Substitutions in a nanobody against a DUF3820 family protein

Target, a DUF3820 family protein: MHDLSFGLHAECLYFPRLLNDTTAPAMTPETLELLVTREMPFGKYKGRILADLPGPYLNWFAREGFPKGELGGLLALMQEIDHNGLSDLLDPLRAKHGKPKPRH

Starting nanobody, numbered sequentially along the chain: QVQLVESGGGLVQAGGSLRLSCAASGSIFSTNIVGWYRQAPGKQRELVAAIASTGAIKYADSVKGRFTLSRDNAKNTVYLQMNSLKPEDTAVYYCNVDASGSYWGQGTQVTVSS

This is the structural model for those sequences.
Amino acid sequence: MHDLSFGLHAECLYFPRLLNDTTAPAMTPETLELLVTREMPFGKYKGRILADLPGPYLNWFAREGFPKGELGGLLALMQEIDHNGLSDLLDPLRAKHGKPKPRH
Amino acid sequence: QVQLVESGGGLVQAGGSLRLSCAASGSIFSTNIVGWYRQAPGKQRELVAAIASTGAIKYADSVKGRFTLSRDNAKNTVYLQMNSLKPEDTAVYYCNVDASGSYWGQGTQVTVSS
Repeated sequence: MHDLSFGLHAECLYFPRLLNDTTAPAMTPETLELLVTREMPFGKYKGRILADLPGPYLNWFAREGFPKGELGGLLALMQEIDHNGLSDLLDPLRAKHGKPKPRH
Repeated sequence: QVQLVESGGGLVQAGGSLRLSCAASGSIFSTNIVGWYRQAPGKQRELVAAIASTGAIKYADSVKGRFTLSRDNAKNTVYLQMNSLKPEDTAVYYCNVDASGSYWGQGTQVTVSS
């Protein structure tokens, strides 16, 4: 059953991913750049670039719903990157913009 | 809606090689990340390798040095060359875009016999 449940689990239950009502901006190479340049505009981590948001915080949005619009799409993309352990793929863009990974 | 088709799986003896293909039926130009993931029975799905639109590549530690990811933008296809295969590599392999879990498809079965 795990194969079926993973597909269904990923597709519809709690994450309105790019298929659903999350109207992410057109997914272009520049979208990754926004993760290291755009800052969180509110909440506990206001002012942090989206790529620096902690995984548990991103997971909370995944459970409760991402904001509508561009910010919600960027947060959803960042949550998937973090969830899958792909944050290192942002390293060239962090270097380009002078935004090294934060220390512990 | 982009459809992804995985192919190239099969049965191979330990030490052997396989090449997986992930072909997109729609435009892949809007993707930021294309990756291969795998899931063995009773285990969680895990990253195998991913390539970003920038060309940056990440491999899972368990496959570094054995697997090679490449992208052919003209053919809208990403390849995973798997060498020195081990029984622990046995799994269904999935291709996904932008690390999104919105649709994982059926995958392609890789079985490595000892």

All structures and binding outcomes here are computational predictions, and none has been measured.

Trial 1. S100A and G101P, in CDR3 of the starting binder, greatly reduce predicted binding. Originally S100 only grazes target R17 and E80, and G101 has no steady contact. The variant has no reliable pose. With so little contact to lose, the cause may lie in the loop itself, since proline restricts a backbone that glycine leaves flexible.

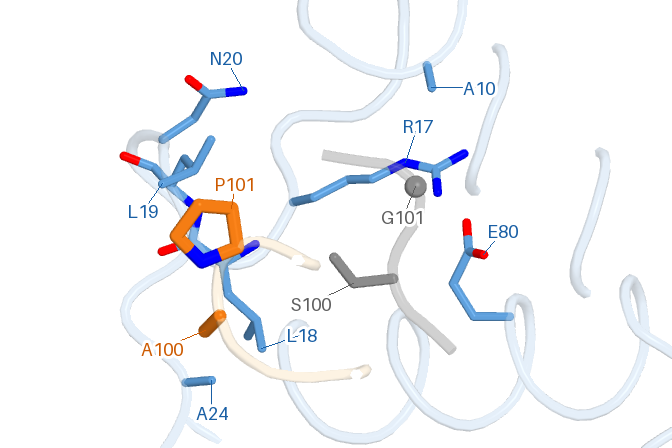
S100A and G101P are overlaid on the earlier pose, with old side chains gray, new ones orange and target residues, including R17 and E80, blue. In every panel, a dashed line is a polar contact in that particular model; the discussion ignores those that don't recur across predictions.

Trial 2. With T31N in CDR1 and Y103H in CDR3, the binder is predicted to bind far worse than the start. Binder T31 makes a backbone-to-backbone hydrogen bond with target M27, while Y103 has no consistent partner. Asparagine could in principle keep that bond, so the contacts do not explain why the variant finds no dependable placement.

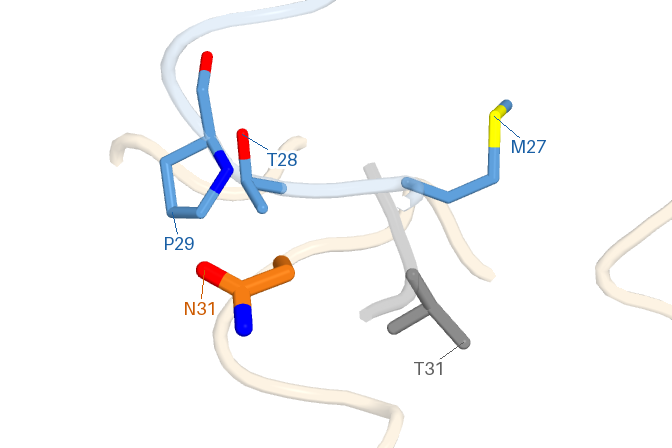
T31N is superimposed on the earlier pose beside target M27, T28 and P29.

Trial 3. Predicted affinity falls sharply with S53V and A56S in CDR2. In the starting binder, S53 rests on target P29, and A56 lies against target L89 and P92. The variant cannot be placed with confidence. A serine hydroxyl may suit that nonpolar patch poorly, though the valine could equally be responsible.

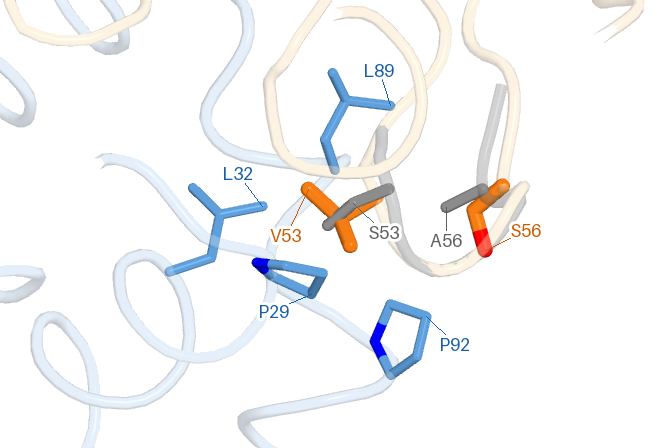
S53V and A56S are set on the earlier pose near target P29, L89 and P92.

Trial 4. S53N and T54S, also in CDR2, leave predicted affinity much lower. Asparagine enlarges the side chain that meets target P29, and serine removes a methyl group from a residue that brushes target L93. No convincing complex emerges to show which change matters.

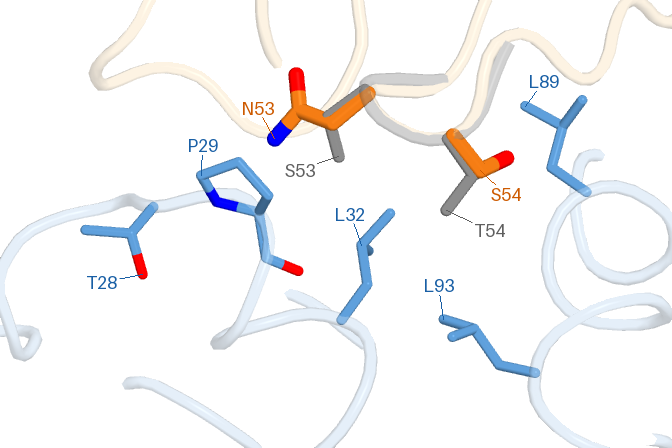
S53N and T54S appear on the earlier pose with target P29 and L93.

Trial 5. Pairing A50S in CDR2 with Y103K in CDR3 is expected to reduce affinity greatly. Binder A50 lightly touches target L86 and L89, where a hydroxyl might be unwelcome, and Y103 holds no lasting contact. The variant's pose is unresolved, and the starting design remains the running best.

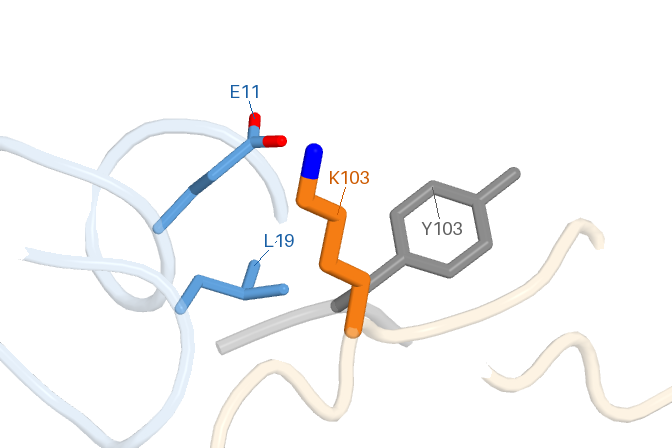
Y103K is overlaid on the earlier pose near target E11 and L19.

Trial 6. N32F in CDR1, with D98L and S100G in CDR3, improves predicted binding, and all three are carried forward. The pose shifts. Where binder N32 only grazed target M27, F32 lies against target M27 and T31. Binder position 98 leaves M27 for the helical target residues L77 and E80, and position 100 trades faint contacts with target R17 and E80 for faint ones with L18 and M27. Leucine plausibly suits L77 and avoids placing a negative charge beside E80, but its share of the gain cannot be separated.

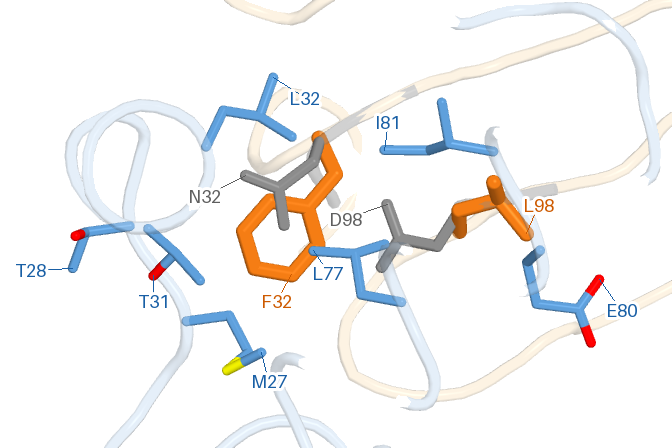
D98L and N32F are shown with target M27, T31, L77 and E80, the old binder overlaid on the new pose.

Trial 7. Against this new running best, S53L in CDR2 and S102K in CDR3 are predicted to bind much worse. Binder L53 still meets target P29, but K102 skims target F15, whereas S102 skimmed E80. The lysine thus forms no salt bridge with that glutamate. The pose moves and binder L98 gains contact with target L86; the contacts leave the size of the loss unexplained.

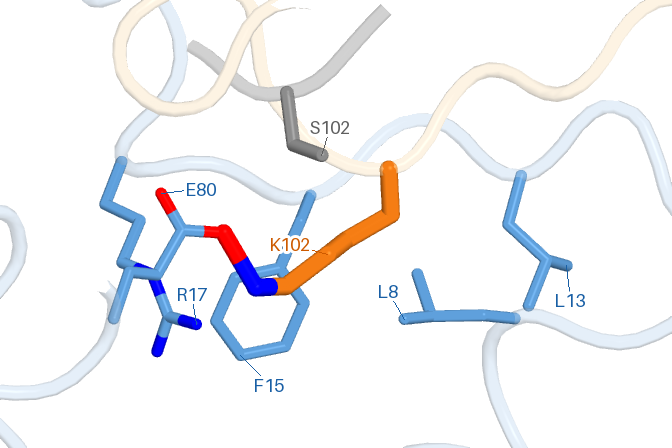
S102K is shown near target F15 and E80, with the old binder set on the new pose.

Trial 8. F32V, S53K and Y103F, one in each CDR, lower predicted affinity steeply. Valine offers less surface than the binder F32 ring lying on target M27 and T31, and lysine puts a long, charged side chain by target P29. Y103 has no steady contact to lose. With no trustworthy pose, the cause stays open.

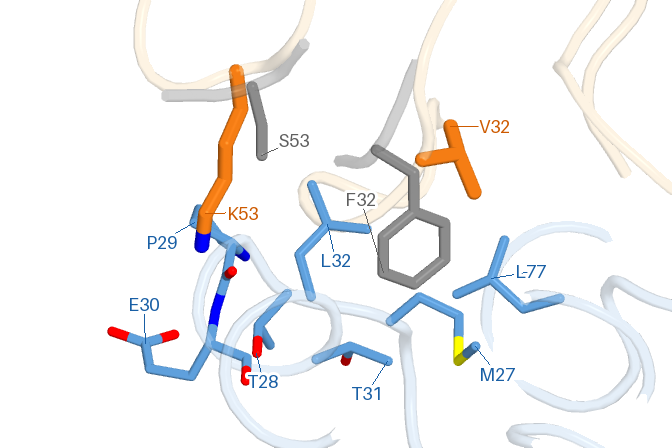
F32V and S53K are superimposed on the earlier pose beside target M27, P29 and T31.

Trial 9. Predicted binding is reduced by A56F in CDR2 with Y103L in CDR3. Binder F56 covers target L89 and P92, as alanine did, and L103 grazes target L19, where tyrosine had no steady partner. The pose shifts, and binder S102 gains a hydrogen bond to target E80. The ring finds no new partners, suggesting that alanine is already large enough.

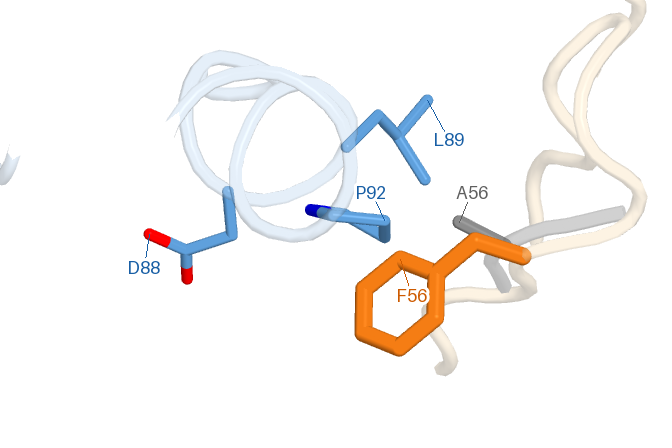
A56F is shown with target D88, L89 and P92.

Trial 10. A50Y in CDR2 and Y103S in CDR3 bring a large drop in predicted affinity. Binder A50 now sits against target L86, where tyrosine may be too bulky, and the variant has no credible pose. Y103 still lacks a steady contact, yet every pair that replaces it has fared worse, so a structural role is possible.

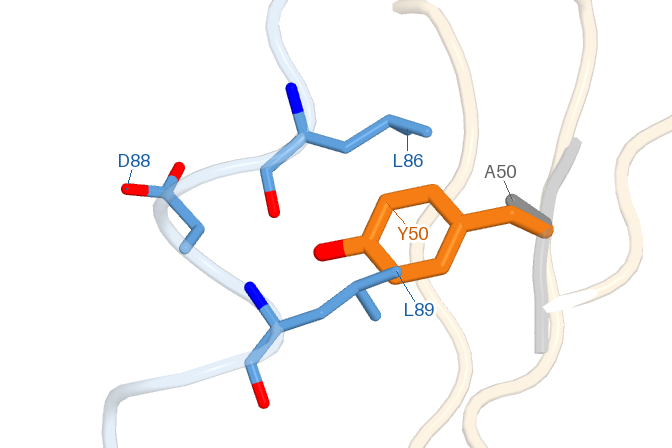
A50Y is placed on the earlier pose near target L86, D88 and L89.

Trial 11. Predicted affinity rises with F29S and T31I in CDR1, and both join the running best. Binder F29 had no stable contact, and S29 just reaches target A26. Binder T31 lay against target M27, whereas I31 has no steady partner. The pose shifts and binder S102 settles against target E80, so the benefit may come from repositioning the binder.

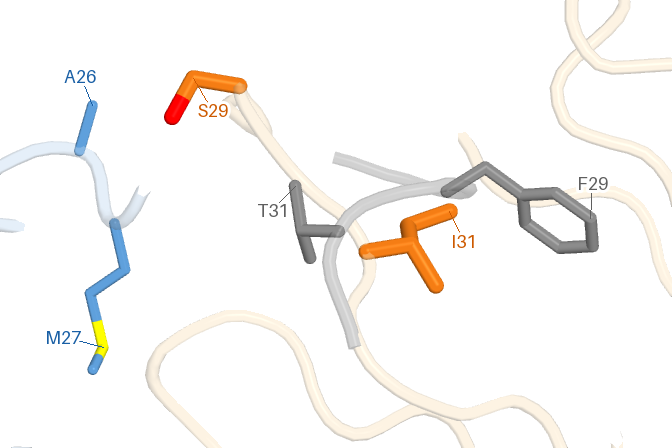
T31I and F29S are shown with target A26 and M27.

Trial 12. S30K and I33L in CDR1 make predicted affinity lower. Binder S30 grazed target M27 and T28, and K30 is similarly loose against target A26, T28, E30 and T31. More tellingly, binder I33 fits among target L32, I81, L86 and L89, while L33 keeps only L86 and L89. Binder S102 also loses its packing on target E80. Isoleucine, branched nearer the backbone, probably fits this hydrophobic cluster better.

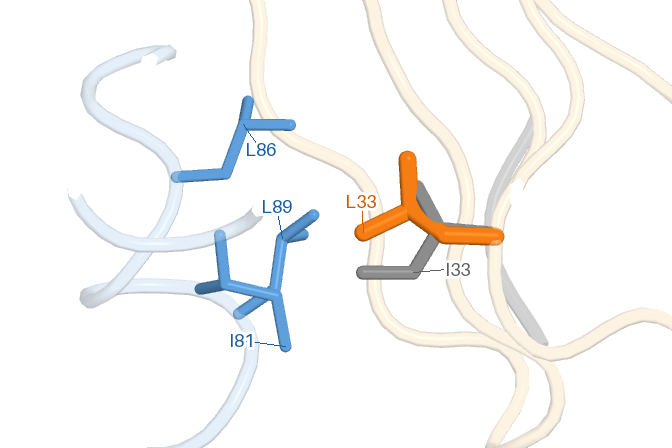
I33L is shown with target I81, L86 and L89, the old binder overlaid on the new pose.

Trial 13. F32N and V34T in CDR1 are expected to enhance affinity and become part of the running best. Binder F32 had spread over target M27, T28, P29, T31 and L32; the restored asparagine rests on target T31, L32 and L77. Neither valine nor threonine at binder position 34 makes steady contact. The ring is evidently dispensable in this background, although the contacts do not clearly account for the gain.

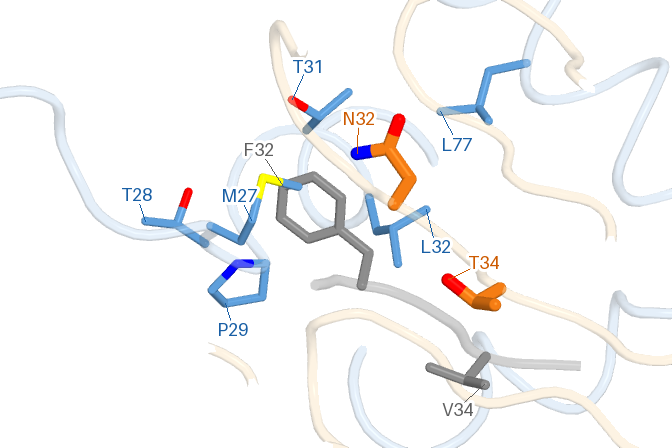
F32N and V34T are shown with target M27, P29, T31, L32 and L77.

Trial 14. Predicted binding is improved by S29T and S30K in CDR1 with S53D in CDR2, and all are kept. As the pose shifts, binder position 29 moves its light touch from target M27 to P29, and position 30 moves from lying on target M27 to lying on T31. Binder D53 only grazes target L32, where serine rested on P29. Binder N32, itself unchanged, gains hydrogen bonds to the backbone of target E30 and L32, which may explain the improvement. The success of S30K here also points toward I33L as the problem in trial 12.

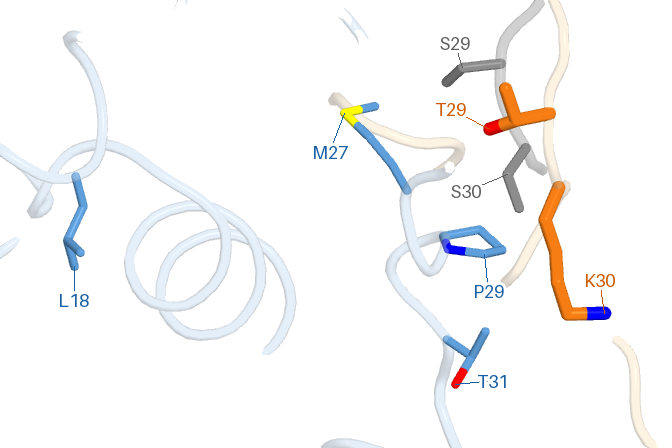
S30K and S29T are shown with target M27, P29 and T31.

Trial 15. With A56W and K58T in CDR2, predicted affinity falls far below that of the running best. Binder K58 forms a salt bridge with target D88, hydrogen-bonds to the backbone of G85 and lies along L89. Threonine has neither its charge nor its reach, and tryptophan may crowd target L89 and P92 where A56 sat. The variant yields no reliable complex.

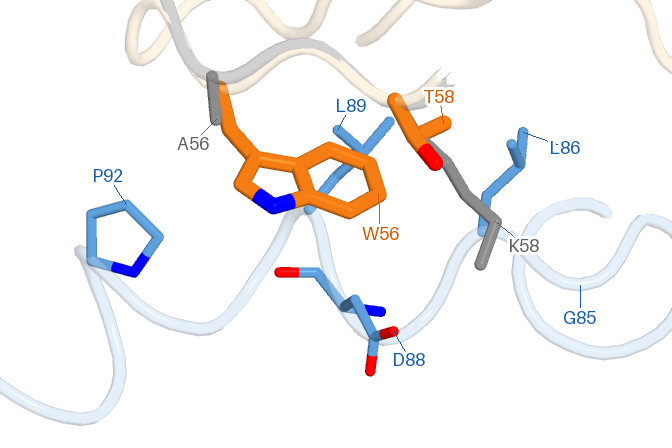
A56W and K58T are overlaid on the earlier pose near target G85, D88, L89 and P92.

Trial 16. The binder is predicted to bind far worse with N32D and I33F in CDR1 and G100H in CDR3, and its pose is uncertain. Aspartate lacks the amide donor that binder N32 can offer the backbone of target E30 and L32. Phenylalanine may overfill the hydrophobic site around binder I33, and histidine adds bulk where G100 just brushes target E30. Any of these could contribute.

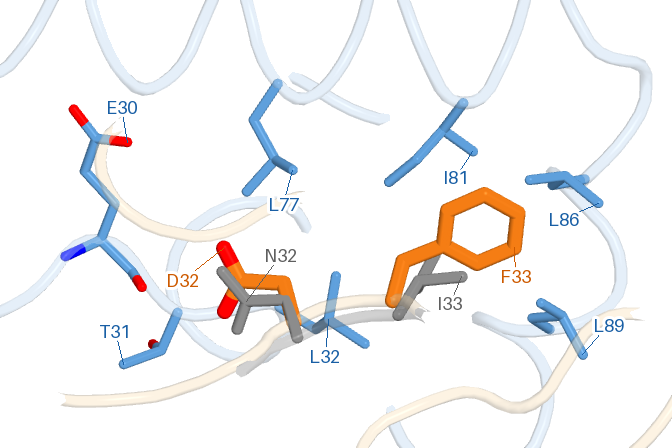
I33F and N32D are set on the earlier pose with target E30, L32, I81, L86 and L89.

Trial 17. K30S, D53S and L98Y, spanning the three CDRs, reduce predicted binding. Binder S30 leaves target T31 to lie on T28 and hydrogen-bond to the M27 backbone. Binder S53 grazes target P29 as well as L32, and Y98 keeps leucine's partners, target L77 and E80. In the shifted pose, binder N32 bonds to the backbone of target T28 instead of E30 and L32, and binder I33 loses target L32. The new bonds, including one from binder S102 to target E80, apparently do not compensate.

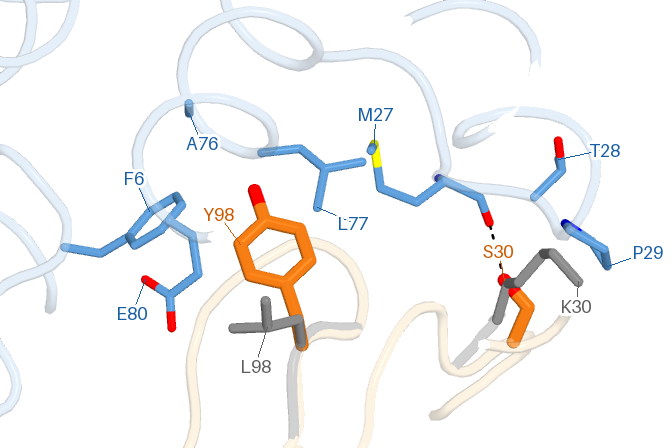
L98Y and K30S are shown with target M27, T28, L77 and E80, the old binder set on the new pose.

Trial 18. Predicted affinity is much lower with L98Y and G100A in CDR3. Binder L98 lies on target L77 and E80, G100 skims target E30, and the variant has no dependable pose. Tyrosine could be accommodated in trial 17, so the alanine is suspect, perhaps because the loop needs glycine's flexibility, though the backgrounds differ.

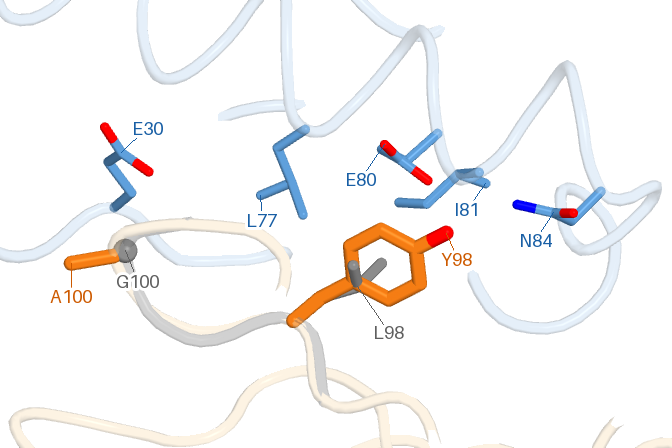
L98Y and G100A are superimposed on the earlier pose near target E30, L77 and E80.

Trial 19. K30T in CDR1 and D53L in CDR2 are predicted to bind worse. Binder T30 exchanges target T31 for M27 and T28, hydrogen-bonding to the M27 backbone, while L53 rests on target P29 instead of grazing L32. The pose shifts, again costing binder N32 its bonds to target E30 and L32, and binder I33 its contact with target L32. The parallel with trial 17 suggests that binder K30, D53 or both help maintain those interactions.

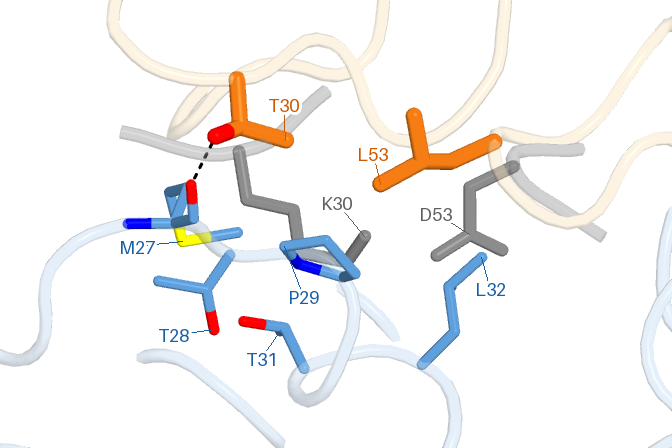
K30T and D53L are shown with target M27, T28, P29, T31 and L32.

The best design overall comes from trial 14. It has a confidently modelled interface and is predicted to bind far better than the start, from which it differs by F29T, S30K, T31I, V34T, S53D, D98L and S100G.

Final nanobody: QVQLVESGGGLVQAGGSLRLSCAASGSITKINITGWYRQAPGKQRELVAAIADTGAIKYADSVKGRFTLSRDNAKNTVYLQMNSLKPEDTAVYYCNVLAGGSYWGQGTQVTVSS

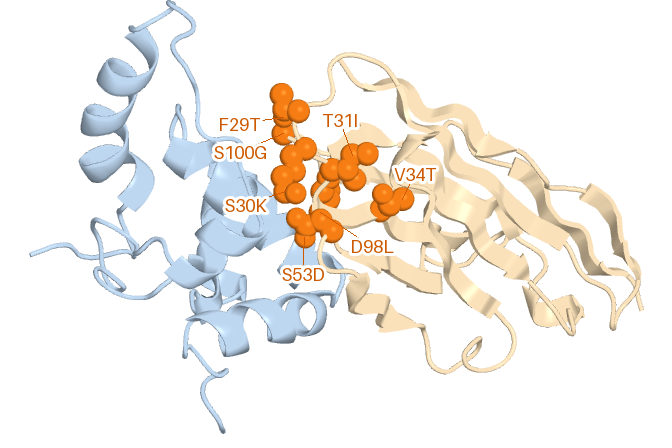
The final complex shows the target in pale blue, the binder in pale orange and side chains that differ from the start as orange spheres.

For this target, the predictions favor compact nonpolar side chains over its largely helical hydrophobic surface. Binder I33 fits among target L32, I81, L86 and L89. Binder L47 and A50 meet L86, A52 and A56 cover L89, A56 also reaches P92, and T54 rests on L93. Binder L98 lies on target L77 and E80, with S102 against E80 and framework Y37 against target N84.

Polar groups are favored at specific points: an amide at binder position 32 for the backbone of target E30 and L32, and a long, positive side chain at 58 for target D88 and the G85 backbone. The favored pose also has binder K30 on target T31, with aspartate at binder position 53 and glycine at 100.

The predictions argue against aromatic rings or serine at binder positions 50 and 56, against replacing I33, K58 or Y103, and against new hydrogen bonds gained at the expense of the N32 and I33 contacts. Because substitutions were always tried in combination, each single-position preference remains an inference.